Student: The target is the tRNA1(Val) (adenine(37)-N6)-methyltransferase from Bacillota, and the binder is a nanobody.
Target sequence: MTNPILKDGERIDQLFSTDVKIIQNKEVFSYSIDSVLLSRFPKIPKKGLIVDLCSGNGAVGLFASTRTEAPITLVELQERLADMAQRSVTLNQLEDQVTVVNDDLKNLLDHTPRSQVDLILCNPPYFKATETSKKNLSEHYLLARHEITTNLEEICQVARHALKSNGRIAMVHRPDRFLDIIDTMRQYNLAPKRIQFIYPKMGREANMLLIEAIKDGSTDGLKILPPLFVHKKNGDYTDEIFEIYFGKKAESES
Starting nanobody, our first template: QVQLVESGGGVVQTGDSLMLSCTVSGHIPSSSVTGWFRQTPRKQREFVAAISRSGGLTIYGNSVKGRFTVSRDNAKNMVYLRMNSLKPEDTAVYFCAVLTWPLGEDGTYYPSEYWGQGTQVTVSS

Here is the predicted structure of the unmutated complex.
């Protein structure tokens, strides 16, 4: 068993529903609930080729690895995050299944064969307005939106080239980017098929969006899935979140 | 900032009952799950039981279901694990943990975990 050396500020975390261990750093990168939700949202093919774009410390792909024999390629631009992901692969003894690539996602075809990928998972970076630019909020918002749109185009372009026909891309993103995501996916012949909105609790606006699209799919047949609520009114996590976190149904007691 | 202290461990006989306590102090985010875990020297950490903040939802690991009960007293900031019908294979260090995914200022949920130091339970044959 290889015992990886943790770097300053790192810890090993484990989702309770799985034996997979993830190296995290609170000040550099930690996975979020959206990574867990994305890893479970699409049907994971048992065999074939899977790619995790913008993989960060590898959480999405590593959580998916427990449900498949398929090789998984993690693609991450930032060397420090790719290093964390690689050490997590080693920690779980997954070197034979999971490959970490430290490269720009635009270069995906240098690492995977054209038109042969069955599933792409992507948790792209989110953007927010900074407190220091409140004076010009309108201009800051437009710049942030342009950066998000350009990133979506790059993701969808690479997905179109790498996915086989009827291959799938699944993405988690902010709901206020919904129309941009739909427009960009359709521009690249990625037909949206399943959409799920995630809400903090009943009565609040959605704060996360899961979407799955099929390369060369028909333009009809879109399903908007039942909403997922993170919390009950009393503050507890909902049964669905409990099951995702622990891997089994919670028991309600009186 | 959250601190957890387990107590109630000890040496007992096969078939005995034992109750572990976890005192939770500090400021706990509005949502949390409190769980019990155990670890033996030659095995990875095993999930034992978890309870929601309100106490209305519980989950048990397969090896302890039917024998162990998790409960809480929010007025005292205490979480309990009652262990009945103890077996030698229940011998382990038992840890209490508070787990939460608070909503951050950037609009996303990040995991935070707070762990106790553990308490030893030894079940003699």
């Amino acid at each position: 068993m290889t015992n990886p050396i943790l770097k300053d500020g790192e810890r090993i975390d484990q989702l309770f529903s799985t034996d997979v261990k993830i190296i995290q750093n609170k000040e550099v990168f930690s996975y979020s609930i959206d990574s867990v939700l994305l890893s479970r949202f699409p049907k994971i093919p048992k065999k074939g080729l899977i790619v995790d774009l913008c993989s960060g410390n590898g959480a999405v792909g590593l959580f998916a690895s427990t449900r498949t024999e398929a090789p998984i390629t993690l693609v991450e631009l930032q060397e420090r995050l790719a290093d964390m992901a690689q050490r997590s692969v080693t920690l779980n003894q997954l070197e034979d299944q999971v490959t970490v690539v430290n490269d720009d996602l635009k270069n995906l075809l240098d690492h995977t064969p054209r038109s042969q990928v069955d599933l792409i998972l992507c948790n792209p970076p989110y953007f927010k307005a900074t407190e220091t630019s409140k004076k010009n909020l309108s201009e800051h918002y437009l710049l942030a939106r342009h950066e998000i749109t350009t990133n979506l185009e790059e993701i969808c372009q690479v997905a179109r080239h790498a996915l086989k026909s009827n291959g799938r891309i699944a993405m988690v993103h902010r709901p206020d980017r919904f129309l941009d995501i739909i427009d960009t996916m359709r521009q690249y012949n990625l037909a949206p098929k399943r959409i799920q909105f995630i809400y903090p609790k009943m009565g609040r606006e959605a704060n996360m969006l899961l979407i799955e699209a099929i390369k060369d799919g028909s333009t009809d047949g879109l399903k908007i899935l039942p909403p997922l609520f993170v919390h009950k009114k009393n503050g507890d996590y909902t049964d669905e979140i409990f099951e995702i976190y622990f891997g089994k149904k919670a028991e309600s007691e009186s | 900032q959250v601190q957890l202290v387990e107590s109630g461990g000890g040496v007992v006989q096969t078939g005995d009952s034992l109750m572990l306590s976890c005192t939770v102090s500090g400021h706990i985010p509005s949502s949390s799950v409190t769980g019990w875990f155990r670890q033996t020297p030659r095995k990875q950490r095993e999930f034992v039981a978890a309870i929601s903040r309100s106490g209305g939802l519980t989950i048990y690991g397969n090896s302890v279901k039917g024998r162990f009960t998790v409960s809480r007293d929010n007025a005292k900031n205490m979480v309990y694990l009652r262990m009945n019908s103890l077996k030698p294979e229940d011998t382990a260090v038992y840890f209490c943990a508070v787990l939460t995914w608070p909503l951050g200022e950037d609009g996303t949920y990040y995991p935070s975990e707070y762990w106790g130091q553990g308490t030893q339970v030894t079940v003699s044959s």
Every structure and every binding outcome we discuss is computed by a model; none is a laboratory measurement.

Student: Numbering simply runs along each chain. Y109 sits in CDR3, where its backbone hydrogen-bonds with the backbone of target I33 and its ring packs against target I33 and M208. Should Y109I be considered a gain-of-binding variant?

Tutor: No, it is predicted to lose binding, and by a large margin, so the template stays. The model finds no pose for this variant that can be trusted, so no new contacts can be read. Isoleucine is smaller and has neither the aromatic ring nor the hydroxyl, which probably leaves the I33 and M208 surface poorly filled.

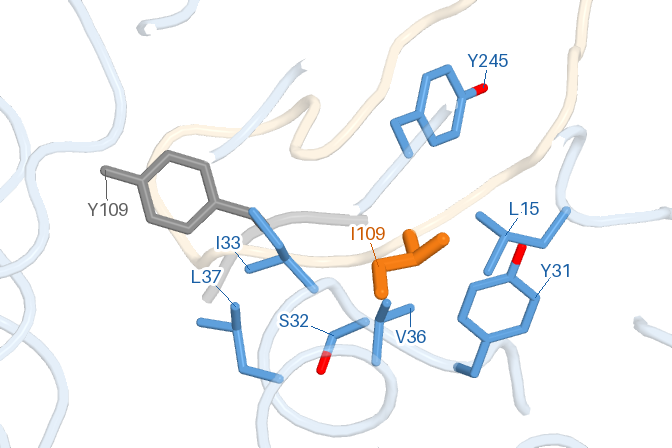
Y109I laid onto the earlier design's pose, with the old side chain gray, the new one orange and target residues including Y31, S32, I33 and Y245 blue. These views use one predicted model apiece and draw its polar contacts as dashes; only those that persist from model to model count as bonds in the text.

Student: Now two CDR3 replacements together, Y109F + Y110I. Y109 has the contacts we just covered, and its neighbor Y110 packs on target S30, Y31 and S32. Does this variant enhance binding of the binder to the target?

Tutor: No, the predicted binding is much reduced, and the template is unchanged. Again the modelled pose is too uncertain to describe contacts. Both replacements remove a tyrosine hydroxyl, and Y110I also removes a ring. Lost polarity may therefore matter, but the pair can't tell us which change does the damage.

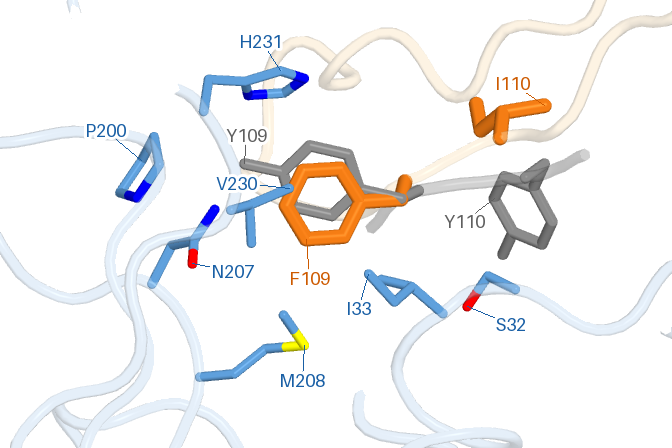
Y109F + Y110I beside target residues I33, N207, M208 and V230.

Student: Moving to CDR2, A50 packs on target F246, while L57 packs on target F242, A250 and S252. Tell me whether A50R + L57F affects how the binder binds the target.

Tutor: It seems to: predicted binding weakens greatly, and we keep the template. No dependable pose comes out, so the new contacts stay unknown. A likely problem is A50R, which puts a long, charged side chain where a small one faces the greasy ring of F246. L57F changes at the same time, though, so the blame can't be assigned.

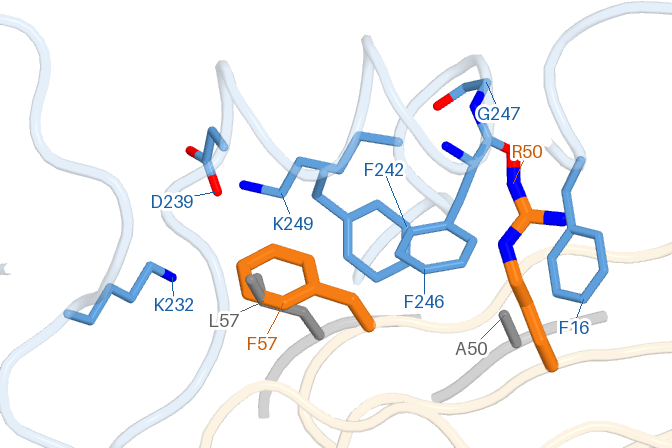
A50R + L57F near target residues F16, D239, F242 and F246.

Student: Next is G56D + T108R. G56, in CDR2, shares a backbone-to-backbone hydrogen bond with target E253. T108, in CDR3, only grazes target D34. Would this variant strengthen how the binder grips the target?

Tutor: Yes, it is predicted to strengthen binding by a large margin, and it becomes the new template. R108 now forms a salt bridge with target D34, hydrogen-bonds to N123 and to the backbone of P124, and packs on S32 and D34. The opposite charges of R108 and D34 may contribute. D56 gives up the E253 bond and sits near target D236, a like charge, so its contacts don't explain a gain. The two effects aren't separated here.

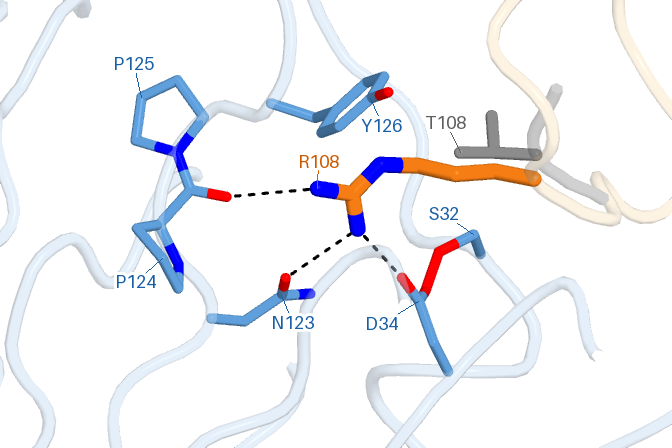
T108R near target residues S32, D34, N123 and P124.

Student: In this template, Y110 packs on target Y31 and S32. Should Y110F, on its own, be considered a gain-of-binding variant?

Tutor: No, it is predicted to lose binding, plainly though not drastically. The template keeps Y110. F110 still packs on Y31 and S32 and adds S30, so the contacts don't account for the loss. The only chemical difference is the missing hydroxyl, which suggests that some polarity is useful here.

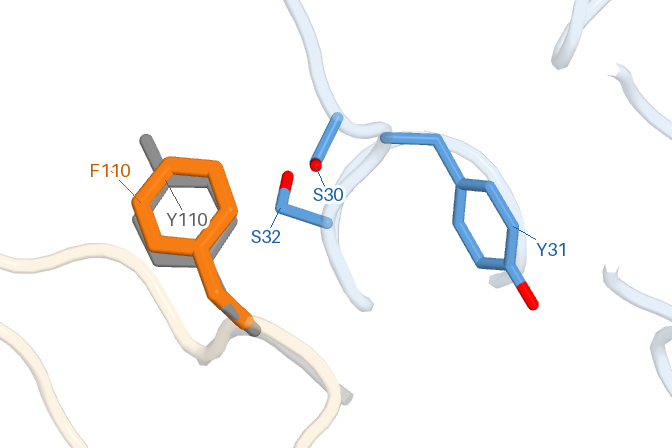
Y110F against target residues S30, Y31 and S32.

Student: What about D56S + R108T? D56 lies close to target D236, and R108 holds the salt bridge with D34 and the hydrogen bonds to N123 and the P124 backbone. Does the variant enhance binding of the binder to the target?

Tutor: No, the model has it reducing binding severely, so the template stands. S56 gains a hydrogen bond to D236, but T108 keeps only packing on S32, and nearby T100 loses its hydrogen bond to target Y237. Losing the charge pairing with D34 could be part of the cost, but with both positions changed that remains unproven.

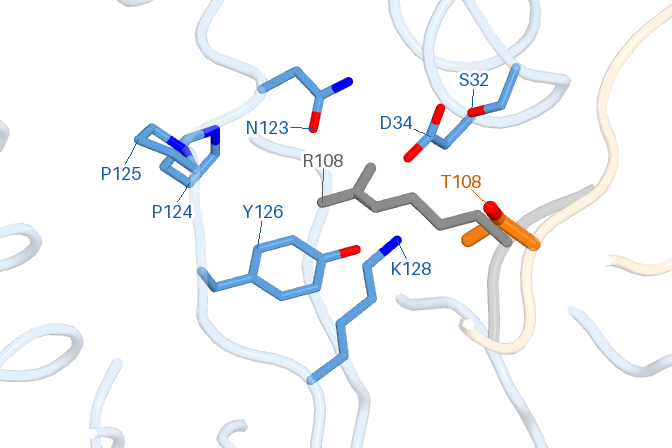
R108T near target residues S32, D34, N123 and P124.

Student: T100 and Y110 are both in CDR3. T100 hydrogen-bonds to target Y237, and Y110 packs on Y31 and S32. Tell me whether T100V + Y110P affects how the binder binds the target.

Tutor: It seems to: binding is predicted to weaken a great deal, and the template is kept. V100 merely skims Y237, and P110 has only slight contact with S30 and Y31. Elsewhere, Y109 loses its backbone bond with I33. Valine has no hydroxyl to replace threonine's, and proline has no aromatic ring, so either replacement could hurt.

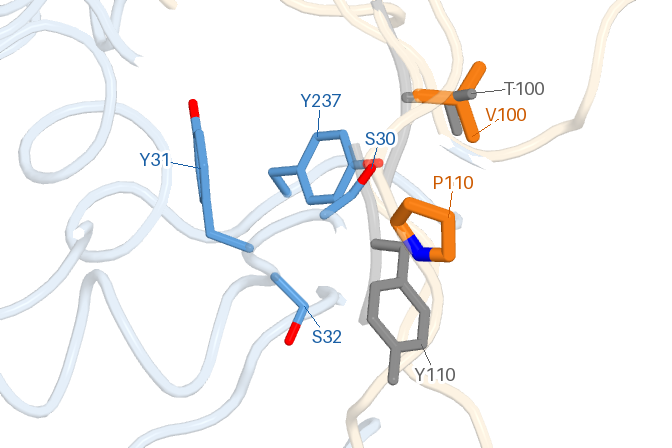
T100V + Y110P beside target residues S30, Y31, S32 and Y237.

Student: Consider L99F + E113Q, also in CDR3. L99 packs on target F246, and E113 sits near target D13, negative beside negative. Would this variant strengthen how the binder grips the target?

Tutor: Yes, the prediction is a plainly stronger grip, and this variant is the new template. F99 packs on both F16 and F246, while Q113 hydrogen-bonds to D13. Removing a like charge beside D13 is a plausible help, as is a larger aromatic side chain among phenylalanines, but the two arrive together.

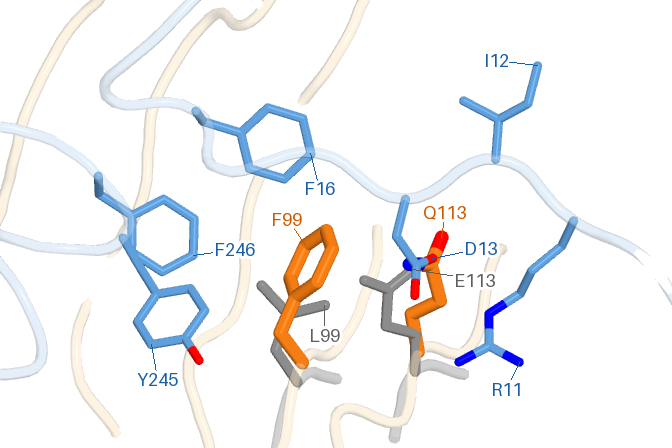
L99F + E113Q near target residues R11, D13, F16 and F246.

Student: P111, in CDR3, makes a backbone hydrogen bond to target R11 and packs on Y31. Should P111Q be considered a gain-of-binding variant?

Tutor: Yes, it is predicted to gain binding, by a clear step, and it becomes the template. Its own contacts don't explain why: Q111 only brushes R11, D13, Y31 and Y245. Gains appear elsewhere, with V33 packing on Y237, F37 packing on F246, and the backbone of R45 hydrogen-bonding to Q14. Perhaps glutamine's polarity simply suits these mostly polar neighbors better.

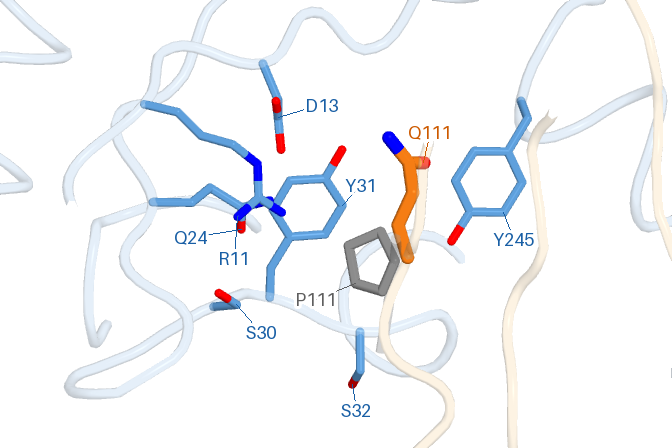
P111Q near target residues R11, D13, Y31 and Y245.

Student: From there, take F99W + Y109F. F99 packs on target F246. Y109 now packs on I33, N207, M208 and V230, hydrogen-bonds to N207, and keeps its backbone bond with I33. Does the variant enhance binding of the binder to the target?

Tutor: No, it is expected to reduce binding sharply, so the template remains. W99 packs on F16 instead of F246. F109 keeps the I33 backbone bond and much of the packing but loses the hydrogen bond to N207. That fits the missing hydroxyl, though F99W may share the blame.

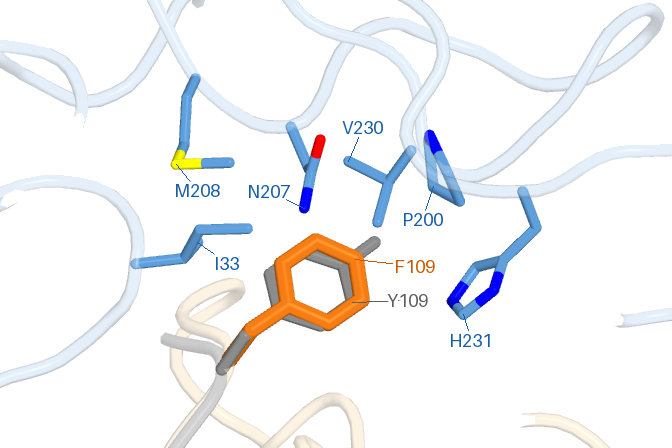
Y109F near target residues I33, P200, N207 and M208.

Student: W101, in CDR3, packs on target I33, Y237, I241, Y245 and F246, and hydrogen-bonds to Y245 as well as, through its backbone, to Y237. T100 hydrogen-bonds to Y237. Tell me whether T100L + W101V affects how the binder binds the target.

Tutor: It seems to: the predicted binding weakens heavily, and the template holds. V101 keeps the backbone bond to Y237 but packs only on Y237 and Y245, and L100 just touches Y237. Valine is far smaller than tryptophan, which likely leaves much of that pocket empty. Losing T100's hydroxyl may add to it.

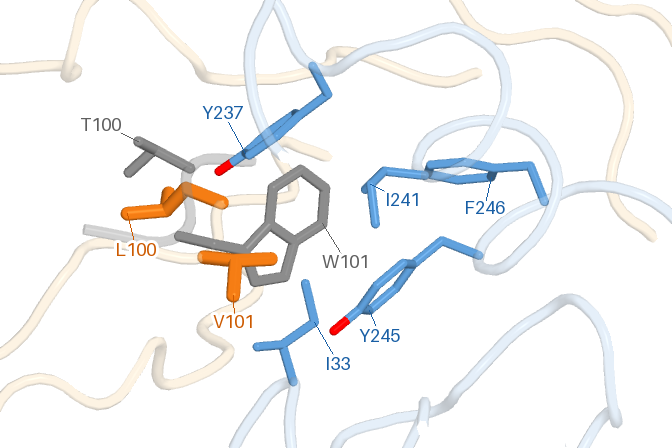
T100L + W101V near target residues I33, Y237, I241 and Y245.

Student: In CDR2, S52 hydrogen-bonds to target D236 and packs on D236 and F242. In CDR3, P102 has slight contact with Y237. Would S52D + P102N strengthen how the binder grips the target?

Tutor: No, the model predicts a much weaker grip, and the template is retained. D52 still packs on F242 but now faces D236 with a like charge in place of the hydrogen bond, a probable source of repulsion. N102 has no lasting contact with the target, and its share of the loss is unknown.

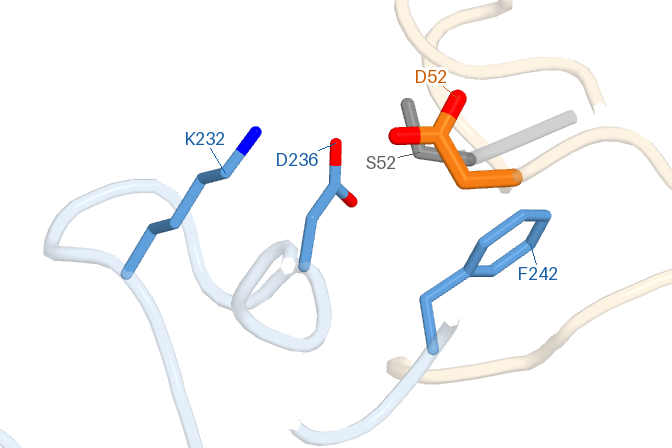
S52D near target residues K232, D236 and F242.

Student: R108 still has its salt bridge with D34 and its hydrogen bonds to N123 and the P124 backbone, and it packs on Y126. Should R108T, alone this time, be considered a gain-of-binding variant?

Tutor: No, binding is predicted to be neutral, and the template keeps R108. T108 hydrogen-bonds to S32 and packs on it. That small polar contact may offset the lost salt bridge, so in this template the arginine doesn't appear essential.

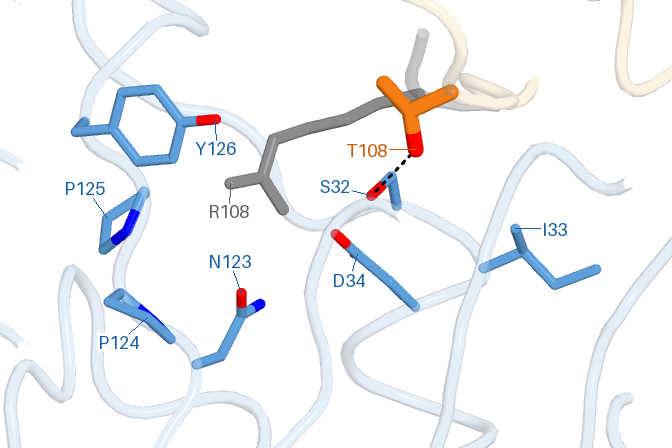
R108T near target residues S32, D34, N123 and Y126.

Student: And D56L + R108F? D56 is still near D236, and R108 has the contacts just listed. Does the variant enhance binding of the binder to the target?

Tutor: No, predicted binding is strongly reduced, and the template is unchanged. The whole pose shifts, L56 finds no stable partner, and F108 makes only slight contact with S32, D34, F127 and R174. A greasy ring is probably a poor match for charged D34 and polar S32, but D56L may matter too.

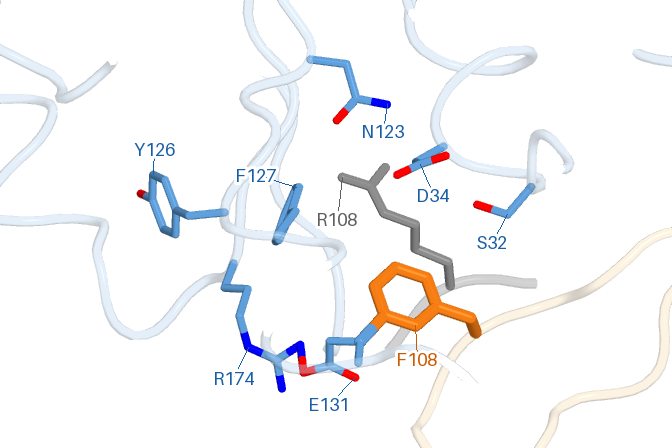
R108F near target residues S32, D34, N123 and F127.

Student: So which design comes out best overall?

Tutor: The one carrying G56D, T108R, L99F, E113Q and P111Q, which is predicted to bind far better than the start.
Best design: QVQLVESGGGVVQTGDSLMLSCTVSGHIPSSSVTGWFRQTPRKQREFVAAISRSGDLTIYGNSVKGRFTVSRDNAKNMVYLRMNSLKPEDTAVYFCAVFTWPLGEDGRYYQSQYWGQGTQVTVSS

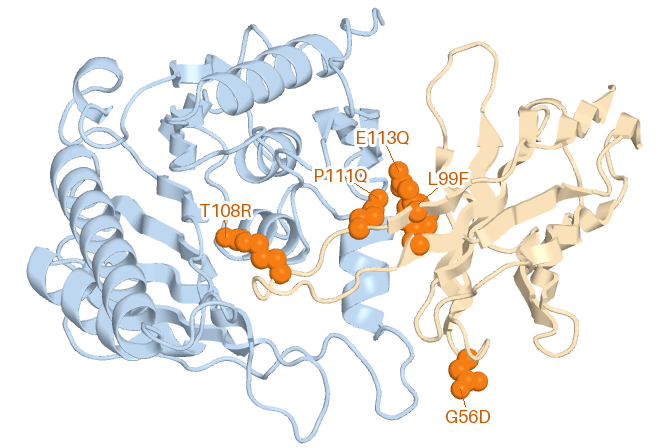
The whole final complex, with the target pale blue, the binder pale orange and the side chains that differ from the start as orange spheres.

Student: What does this target want from a binder, then?

Tutor: Mostly a well-filled CDR3. The predictions favor tyrosine at 109, against I33, M208 and N207: isoleucine alone costs a lot, and phenylalanine fails both times, though always with a partner change. They favor tyrosine at 110 too, since even phenylalanine alone is worse. W101 fills the pocket around I33, Y237 and Y245, and T100 offers a hydroxyl to Y237; their replacements were only tried in pairs, so that support is weaker.

At 99 phenylalanine looks good and at 113 a neutral glutamine beside D13, though they were gained together. Glutamine at 111 is favored over proline on its own evidence. Position 108 accepts arginine or threonine about equally in the final template, while phenylalanine is suspect.

In CDR2, the predictions favor a small, uncharged serine at 52 near D236, and they give reason to avoid a bulky charge at 50, facing F246. D56 stays in the best design, but its contacts don't say why, and it never changes alone. In short, the predictions favor aromatic rings with a polar edge in CDR3, and advise against adding negative charge beside D13 or D236 without testing it.